The target is a Nudix hydrolase domain-containing protein from Archaea.

Target sequence: MKFEVIVRAIVHDGKGNLLIGRKDPKTPHPLQGRWHFIGGRLEYEEDPWSAVMREVEEEVGIKVTPLRIIDAYPEFLVWPKESGVPSEYTLHLIFECLAEEAGPLKPADDVVEARWVDISELNQYLDEKESLLRSLRLQDFLRELAR

Starting antibody Fv, numbered sequentially along each chain: VH: EVQLQESGPSLVKPSQTLSLTCSVTGDSKSPPLLSWIRKFPGNKLEYMGYILPRGRTEYHPSLKSRISITRDTSKNQYYLQLNSVTTEDTATYYCARLMLAYWGQGTSVTVSS VL: DIVLTQSPATLSVTPGDSVSLSCRASQSIFSLLHWYQQKSHESPRLLIKYISQLLSGIPSRFSGSGSGTDFTLSINSVETEDFGMYFCQQQYDDTYTFGGGTKLEIK

Co-folded model of the target and the binder:
């Protein structure tokens, strides 16, 4: 059994829009082919604030200012068998991130599509596979942001 | 390209409310995050708080009880109110977008009877 | 509260000298440290963000280094336009504290 820390970015523009990405449907992943909040592994000796900025830029091509940590949310993450990745106990560090400037999204790495979506339409894209939606603190944050 | 300009009274009496305006012009008319910062005599800078375009604010904890940051999106203006001022609030006040390096010229405010 | 201590308070130099300005945090702020310059009669200007990232248009004679609690702004071969105040700022918590500043002045 493996233990990992994943930084997750709740990227918004301060205008009621959130950034989501869609995982490559051809690459085995727990969110394979699905919409999700941007994120990735915390690397060895990397601080989590640097990690969340790096992951957003790598995966969707924009710069963000991390404002705070919303939650530390644990889950047991089961990877598809064909991935070769063992099951892992995962701690998600969920960051509020503000997009520094609007610009074209440049999906890359294992993200094949990225989109700004109005918070009120989020449930058209995300479902129970995005486990972060069970975080009560994230739910509170999203309600505050929607106001 | 983007310009921020502070305006308001240069003299305010103790116990009154300091009210300042930040006007934004240029290519980016609604910055995603607008901050207020002040510089005291003696060159000490203090971050005061920010506002997002939809009105959500975050304030420096020491100022929470007496600060209000608001905006009027139709005029592209942002407002600072600081209640119950004392002589220790004498400073030059700036509006800025810190991480994008957009700062106004600053406006000097003296609190004196 | 996070305190940023800048030293020296004043640094007197001749143009062409190379200098280092220190900023020390009272606790770890990771990489969330920025440097500002304020020349006489001007507003502050962001020079460097996240320790070492030089903003566009800032001369390459400026550089930043450090980690955790100890940070340095270096100016290689000071020019007359560089004299003024230099401030560090932390972004780790919601106080966004600035250091007390270092005045760089002509000898």
């Amino acid at each position: 059994m493996k233990f990992e820390v994943i930084v997750r970015a709740i990227v918004h523009d301060g205008k009621g829009n959130l950034l989501i990405g869609r995982k490559d449907p051809k690459t085995p992943h727990p969110l394979q082919g699905r919409w999700h909040f941007i994120g990735g592994r915390l690397e060895y000796e990397e601080d989590p604030w640097s990690a969340v900025m790096r992951e957003v830029e790598e995966e969707v091509g924009i710069k963000v200012t991390p404002l705070r940590i919303i939650d530390a949310y644990p889950e047991f993450l089961v990877w598809p068998k064909e991935s070769g990745v063992p099951s892992e106990y995962t701690l998600h560090l969920i960051f509020e991130c503000l997009a520094e400037e609007a610009g074209p999204l440049k999906p890359a790495d294992d993200v094949v599509e990225a989109r700004w979506v109005d918070i009120s339409e989020l449930n058209q894209y995300l479902d129970e596979k995005e486990s972060l939606l069970r975080s009560l603190r994230l739910q509170d944050f999203l309600r505050e942001l929607a106001r | 390209e983007v310009q921020l300009q502070e305006s308001g009274p240069s003299l305010v009496k103790p116990s009154q409310t300091l009210s300042l305006t930040c006007s934004v012009t240029g290519d980016s008319k609604s910055p995603p995050l607008l901050s207020w910062i002040r510089k005291f005599p003696g060159n000490k800078l203090e971050y005061m708080g920010y506002i997002l375009p939809r009105g959500r604010t975050e304030y420096h904890p020491s100022l929470k009880s007496r600060i209000s940051i608001t905006r009027d999106t139709s005029k592209n203006q942002y407002y600072l109110q600081l209640n119950s001022v004392t002589t220790e609030d004498t400073a030059t006040y700036y509006c800025a977008r810190l991480m994008l390096a957009y700062w106004g010229q600053g406006t000097s405010v003296t609190v004196s009877s | 509260d996070i305190v940023l201590t800048q030293s020296p308070a004043t640094l007197s130099v001749t143009p062409g000298d190379s200098v280092s300005l220190s900023c020390r945090a009272s606790q770890s702020i990771f990489s969330l440290l920025h440097w500002y310059q304020q020349k006489s009669h001007e507003s502050p200007r962001l020079l460097i963000k996240y320790i070492s990232q030089l903003l566009s248009g800032i001369p390459s004679r400026f550089s930043g280094s450090g980690s955790g609690t100890d940070f340095t702004l270096s100016i290689n071969s000071v020019e007359t336009e560089d004299f003024g105040m230099y401030f560090c700022q932390q972004q780790y918590d919601d106080t966004y504290t600035f250091g007390g500043g270092t005045k760089l002045e002509i000898k």

Every structure and every effect on binding described here comes from computation, with no experiment behind it.

The first design substitutes R to K at heavy position 97, in CDR-H3, where the arginine only grazes target E100. Under this substitution, predicted binding is essentially unaffected, and the starting antibody remains the incumbent. The lysine makes no lasting contact, so the arginine's touch probably contributes little.

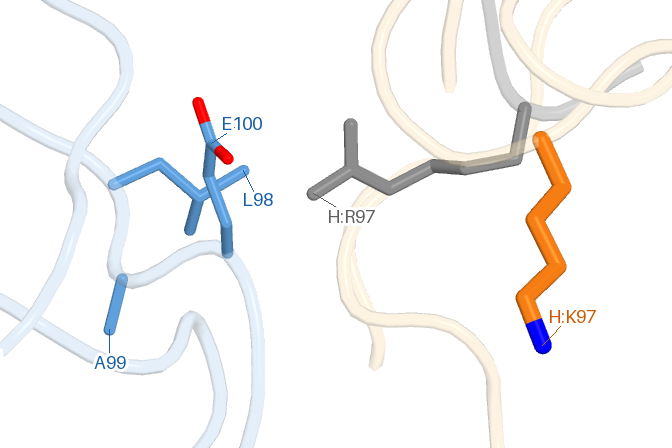
R to K at heavy position 97, with the old side chain in gray, the new one in orange and target L98, A99 and E100 in blue. Here and below, any dashes link polar atoms that lie close in one sampled model; some don't hold up in repeat predictions, and the text doesn't count them.

Next is Y to F at light position 50, a CDR-L2 residue resting against target M53. The prediction is affinity-neutral, and the tyrosine stays. Phenylalanine keeps M53 and also reaches target P66, which suggests that the ring does the work and the hydroxyl is dispensable.

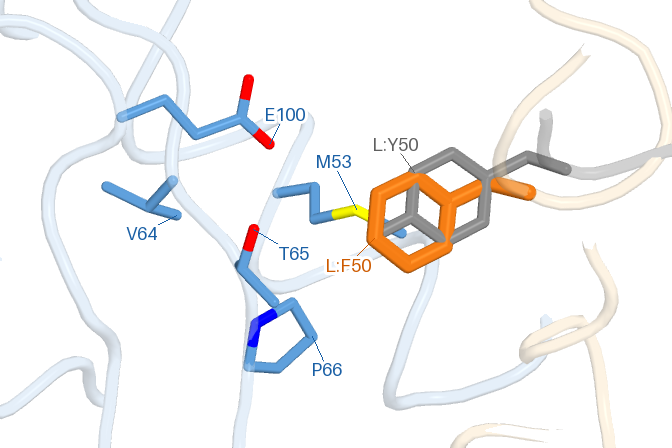
Y to F at light position 50, with target M53, V64, T65, P66 and E100.

D to N at light position 94 alters a CDR-L3 residue with no stable target contact. Introduced into the incumbent, it produces a predicted gain in binding and is carried forward. The asparagine has no stable contact either, so contacts do not explain the gain. Removing a negative charge may help against an acidic target, but that is a guess.

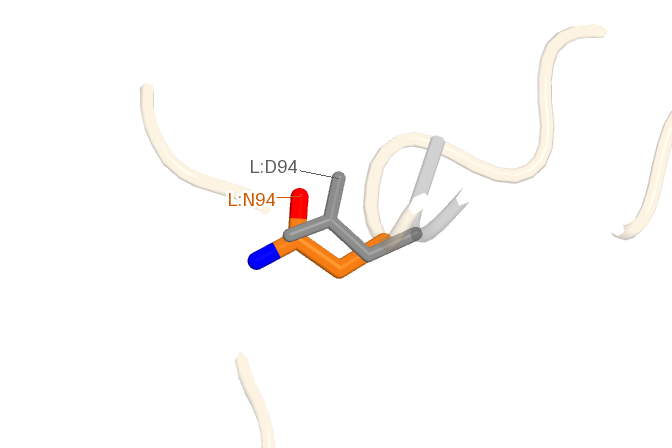
D to N at light position 94, with no target residue near enough to draw.

L to K at light position 32 replaces a CDR-L1 leucine that leans on target W49. Grafting it onto the incumbent greatly loosens the modelled grip, so the leucine stays. The lysine still meets W49 and hydrogen-bonds to the backbone of target P66, while light S31 gains a backbone hydrogen bond to target D47. However, light Q91 loses its own bond to P66. The lysine probably just displaces an existing partner while bringing a charge into a hydrophobic spot.

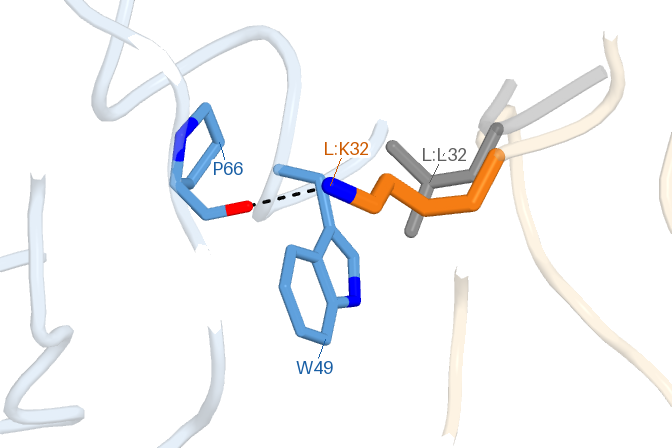
L to K at light position 32, with target W49 and P66.

The next design has K to L at light position 49, in the framework. This lysine forms a salt bridge with target E100 in the starting antibody, though it only brushes E100 in the incumbent. With leucine there, predicted binding is far worse, and the substitution is dropped. The complex has no reliable modelled arrangement, so new contacts cannot be read. Losing the positive charge beside E100 is a plausible cause.

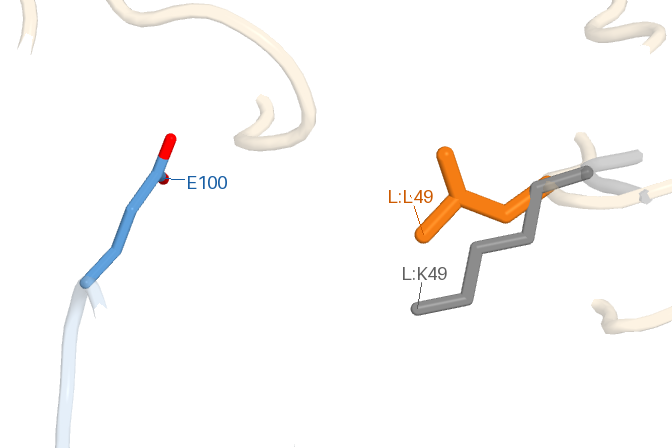
K to L at light position 49, with target E100.

P to S at heavy position 31 changes a CDR-H1 proline that has no steady hold on the target. It is predicted to enhance affinity and joins light N94 in the incumbent. The serine forms a backbone-to-backbone hydrogen bond with target E100, and the salt bridge from light K49 to E100 returns. Proline lacks an amide hydrogen and restricts the main chain, so replacing it likely lets the loop pair with the target.

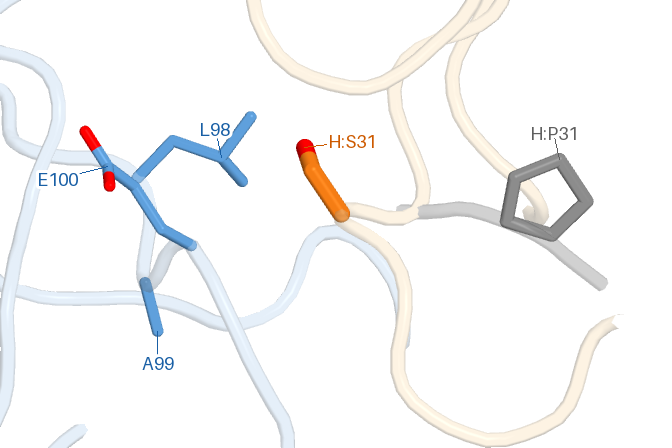
P to S at heavy position 31, with the old binder overlaid on the new pose beside target L98, A99 and E100.

In CDR-H3, M to F at heavy position 99 replaces a methionine that lightly touches target T65 and E100. This produces no net change in computed binding and is not kept. The ring sits more firmly against T65, but extra hydrophobic bulk there seems to buy little.

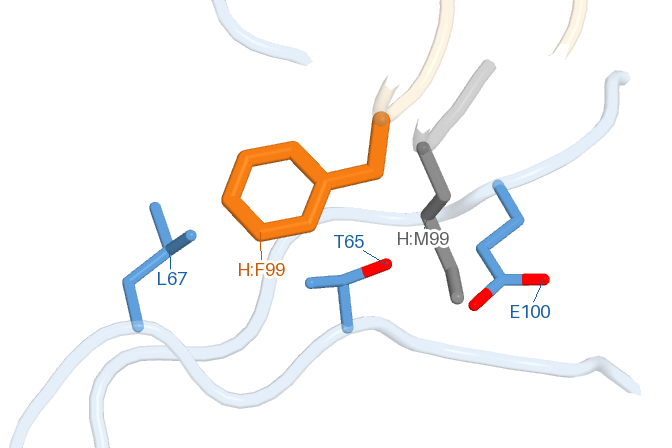
M to F at heavy position 99, with target T65, L67 and E100.

S to N at light position 31 involves a CDR-L1 serine that hydrogen-bonds to target D47 and S50. Grafted onto the incumbent, it sharply weakens the predicted grip and is discarded. Asparagine keeps the bond to S50 but loses D47. The short hydroxyl apparently fits between both partners in a way the longer amide cannot.

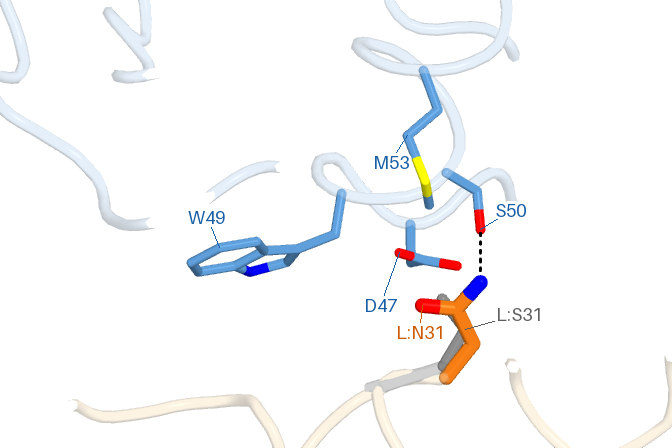
S to N at light position 31, with target D47, W49, S50 and M53.

Q to H at light position 91 replaces the CDR-L3 glutamine that hydrogen-bonds to the backbone of target P66. Under this substitution, predicted binding is better, and the design becomes the incumbent. Histidine preserves that bond and adds packing against target T65. Elsewhere, light S31 gains a backbone hydrogen bond to target D47, and light N94 now lies against target L67 and pairs backbones with it. The compact, rigid ring may help seat the light-chain loops along this strand.

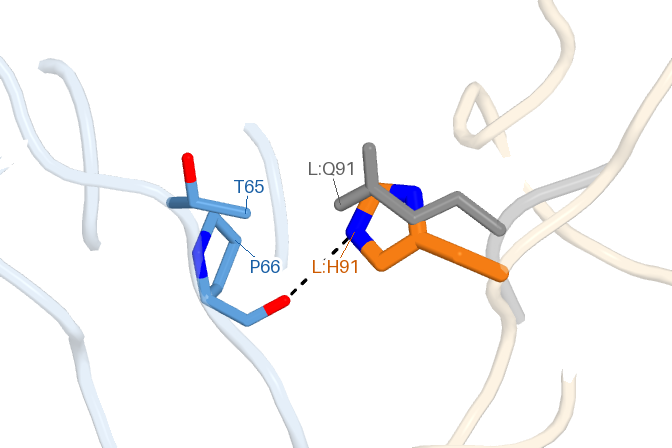
Q to H at light position 91, with target T65 and P66.

I to V at light position 51 trims a CDR-L2 residue with no persistent target contact. The prediction is reduced affinity, so the isoleucine stays. Valine also stays off the target, yet light H91 loses its packing on target T65 and light N94 loses both interactions with target L67. The effect looks indirect, perhaps through the isoleucine's support of neighboring loops.

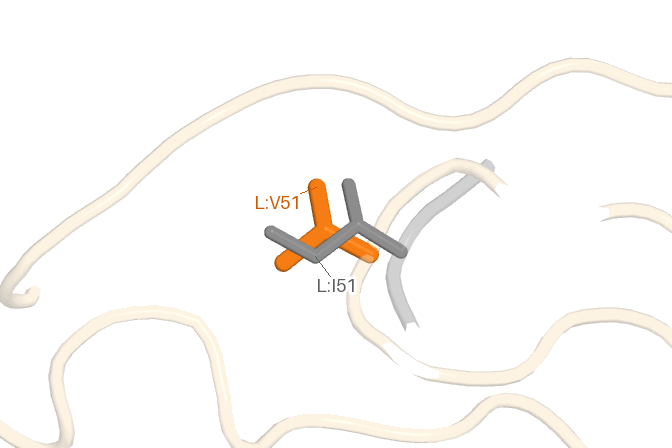
I to V at light position 51, with no target residue within drawing range.

K to S at heavy position 29 shortens a CDR-H1 lysine that skims target E100, E101 and A102. Introduced into the incumbent, it leaves expected binding about the same and is not adopted. Serine still skims E101 and A102. Despite the nearby glutamates, the lysine seems too loosely engaged for its charge to matter.

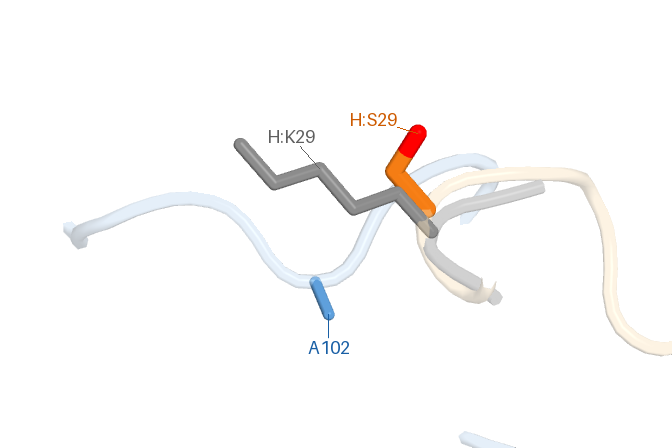
K to S at heavy position 29, with target A102.

N to S at light position 94 revisits the asparagine, which by now pairs backbones with target L67 and rests against L67 and R68. The substitution loosens the modelled grip, and asparagine is retained. Serine makes no steady contact, and both the light K49 salt bridge to target E100 and the light H91 packing on target T65 disappear. Serine could in principle make the same backbone bond, so the asparagine side chain probably helps hold the loop in place.

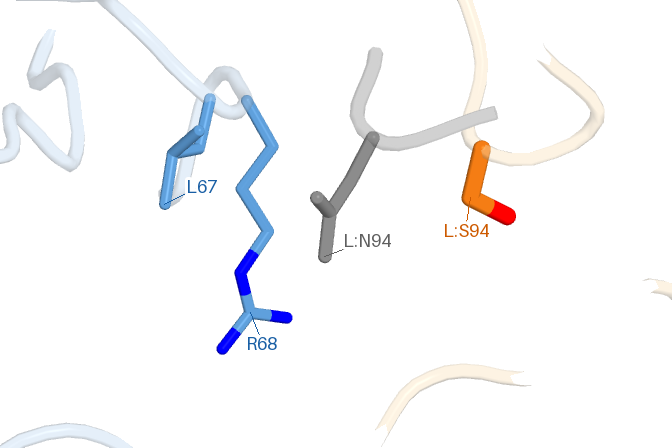
N to S at light position 94, with target L67 and R68.

Y to L at light position 92 replaces a CDR-L3 ring lying against target W49. Predicted binding is about the same with leucine, so the incumbent stands. Leucine still covers W49 and light D93 joins it there, while light S31 loses its backbone bond to target D47 and light N94 slips off target R68. These shifts may offset each other, and an aromatic ring does not appear essential here.

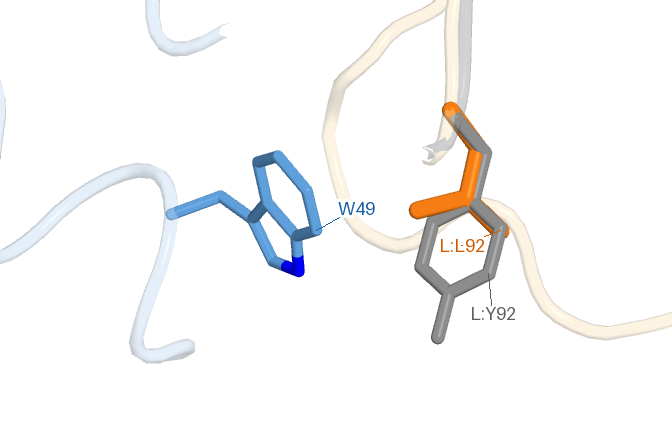
Y to L at light position 92, with target W49.

L to V at heavy position 98 shrinks a CDR-H3 residue that does not consistently reach the target. It is computed to be affinity-neutral and is left out. Valine makes no consistent contact either, which likely explains the indifference.

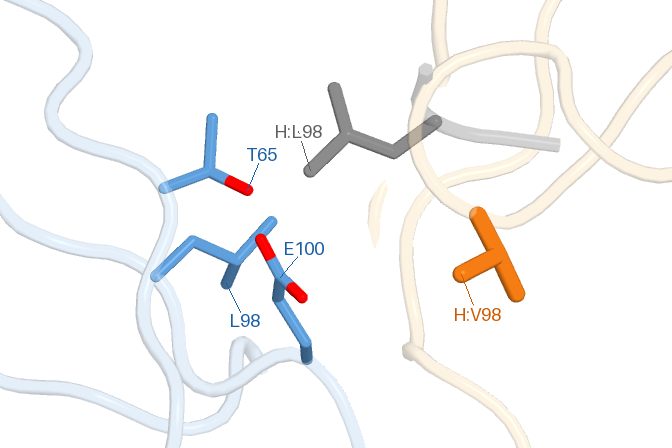
L to V at heavy position 98, with target T65, L98 and E100.

S to L at heavy position 30 enlarges a CDR-H1 serine in marginal contact with target E100. Grafting it onto the incumbent leaves the predicted grip unchanged, and the serine stays. Leucine only brushes target E100 and E101, whose charged side chains presumably offer it little to bury against.

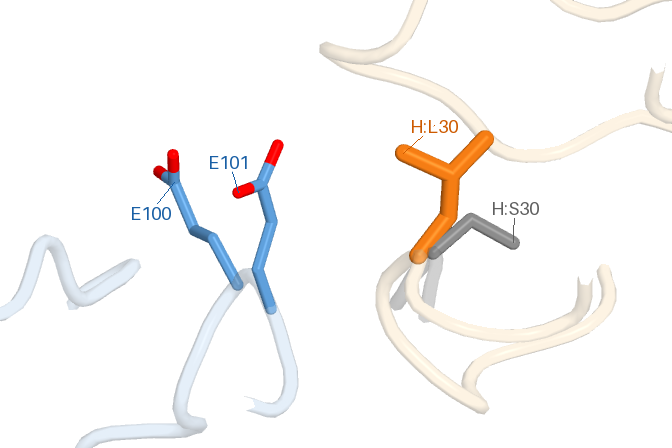
S to L at heavy position 30, with target E100 and E101.

The best design overall combines D to N at light position 94, P to S at heavy position 31 and Q to H at light position 91. It is predicted to bind far better than the starting antibody, with a confidently modelled interface.

Final sequence: VH: EVQLQESGPSLVKPSQTLSLTCSVTGDSKSSPLLSWIRKFPGNKLEYMGYILPRGRTEYHPSLKSRISITRDTSKNQYYLQLNSVTTEDTATYYCARLMLAYWGQGTSVTVSS VL: DIVLTQSPATLSVTPGDSVSLSCRASQSIFSLLHWYQQKSHESPRLLIKYISQLLSGIPSRFSGSGSGTDFTLSINSVETEDFGMYFCQQHYDNTYTFGGGTKLEIK

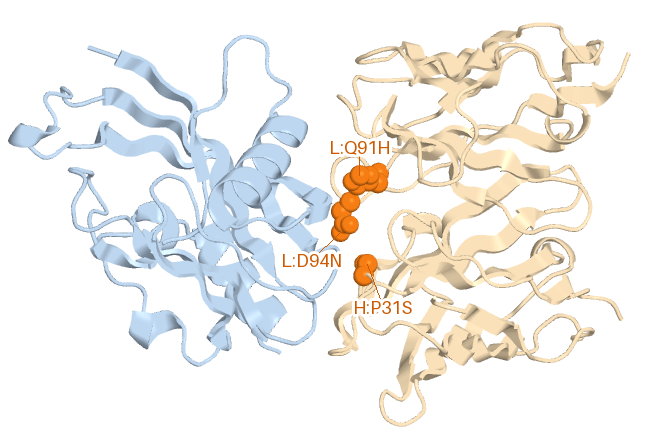
The whole final complex, with the target in pale blue, the binder in pale orange and the side chains that differ from the start as orange spheres.

Against this target, the predictions favor a binder that hydrogen-bonds to exposed backbone. Along the target strand from T65 to R68, that means histidine at light 91, which both bonds and packs, and asparagine at light 94 in preference to aspartate or serine. At target E100, it means a free backbone amide at heavy 31, as serine provides, together with a positive side chain at light 49.

Around the target helix, the predictions favor a small hydroxyl at light 31 for target D47 and S50, and hydrophobic side chains at light 32, 92 and 50 for target W49 and M53. Leucine is tolerated at light 92 and phenylalanine at light 50. Other modelled contacts are present but untested by substitution: light F30 on target D47 to W49, heavy P32, L33 and L52 on target L98, heavy P53 and R54 on the target loop from G14 to G16, and the salt bridge from heavy R56 to target E96.

The predictions argue most strongly against lysine at light 32, leucine at light 49 and asparagine at light 31. They also disfavor trimming light I51, even though it has no steady target contact. The substitutions tried at the loosely engaged heavy positions 29, 30 and 97 to 99 bring no predicted benefit.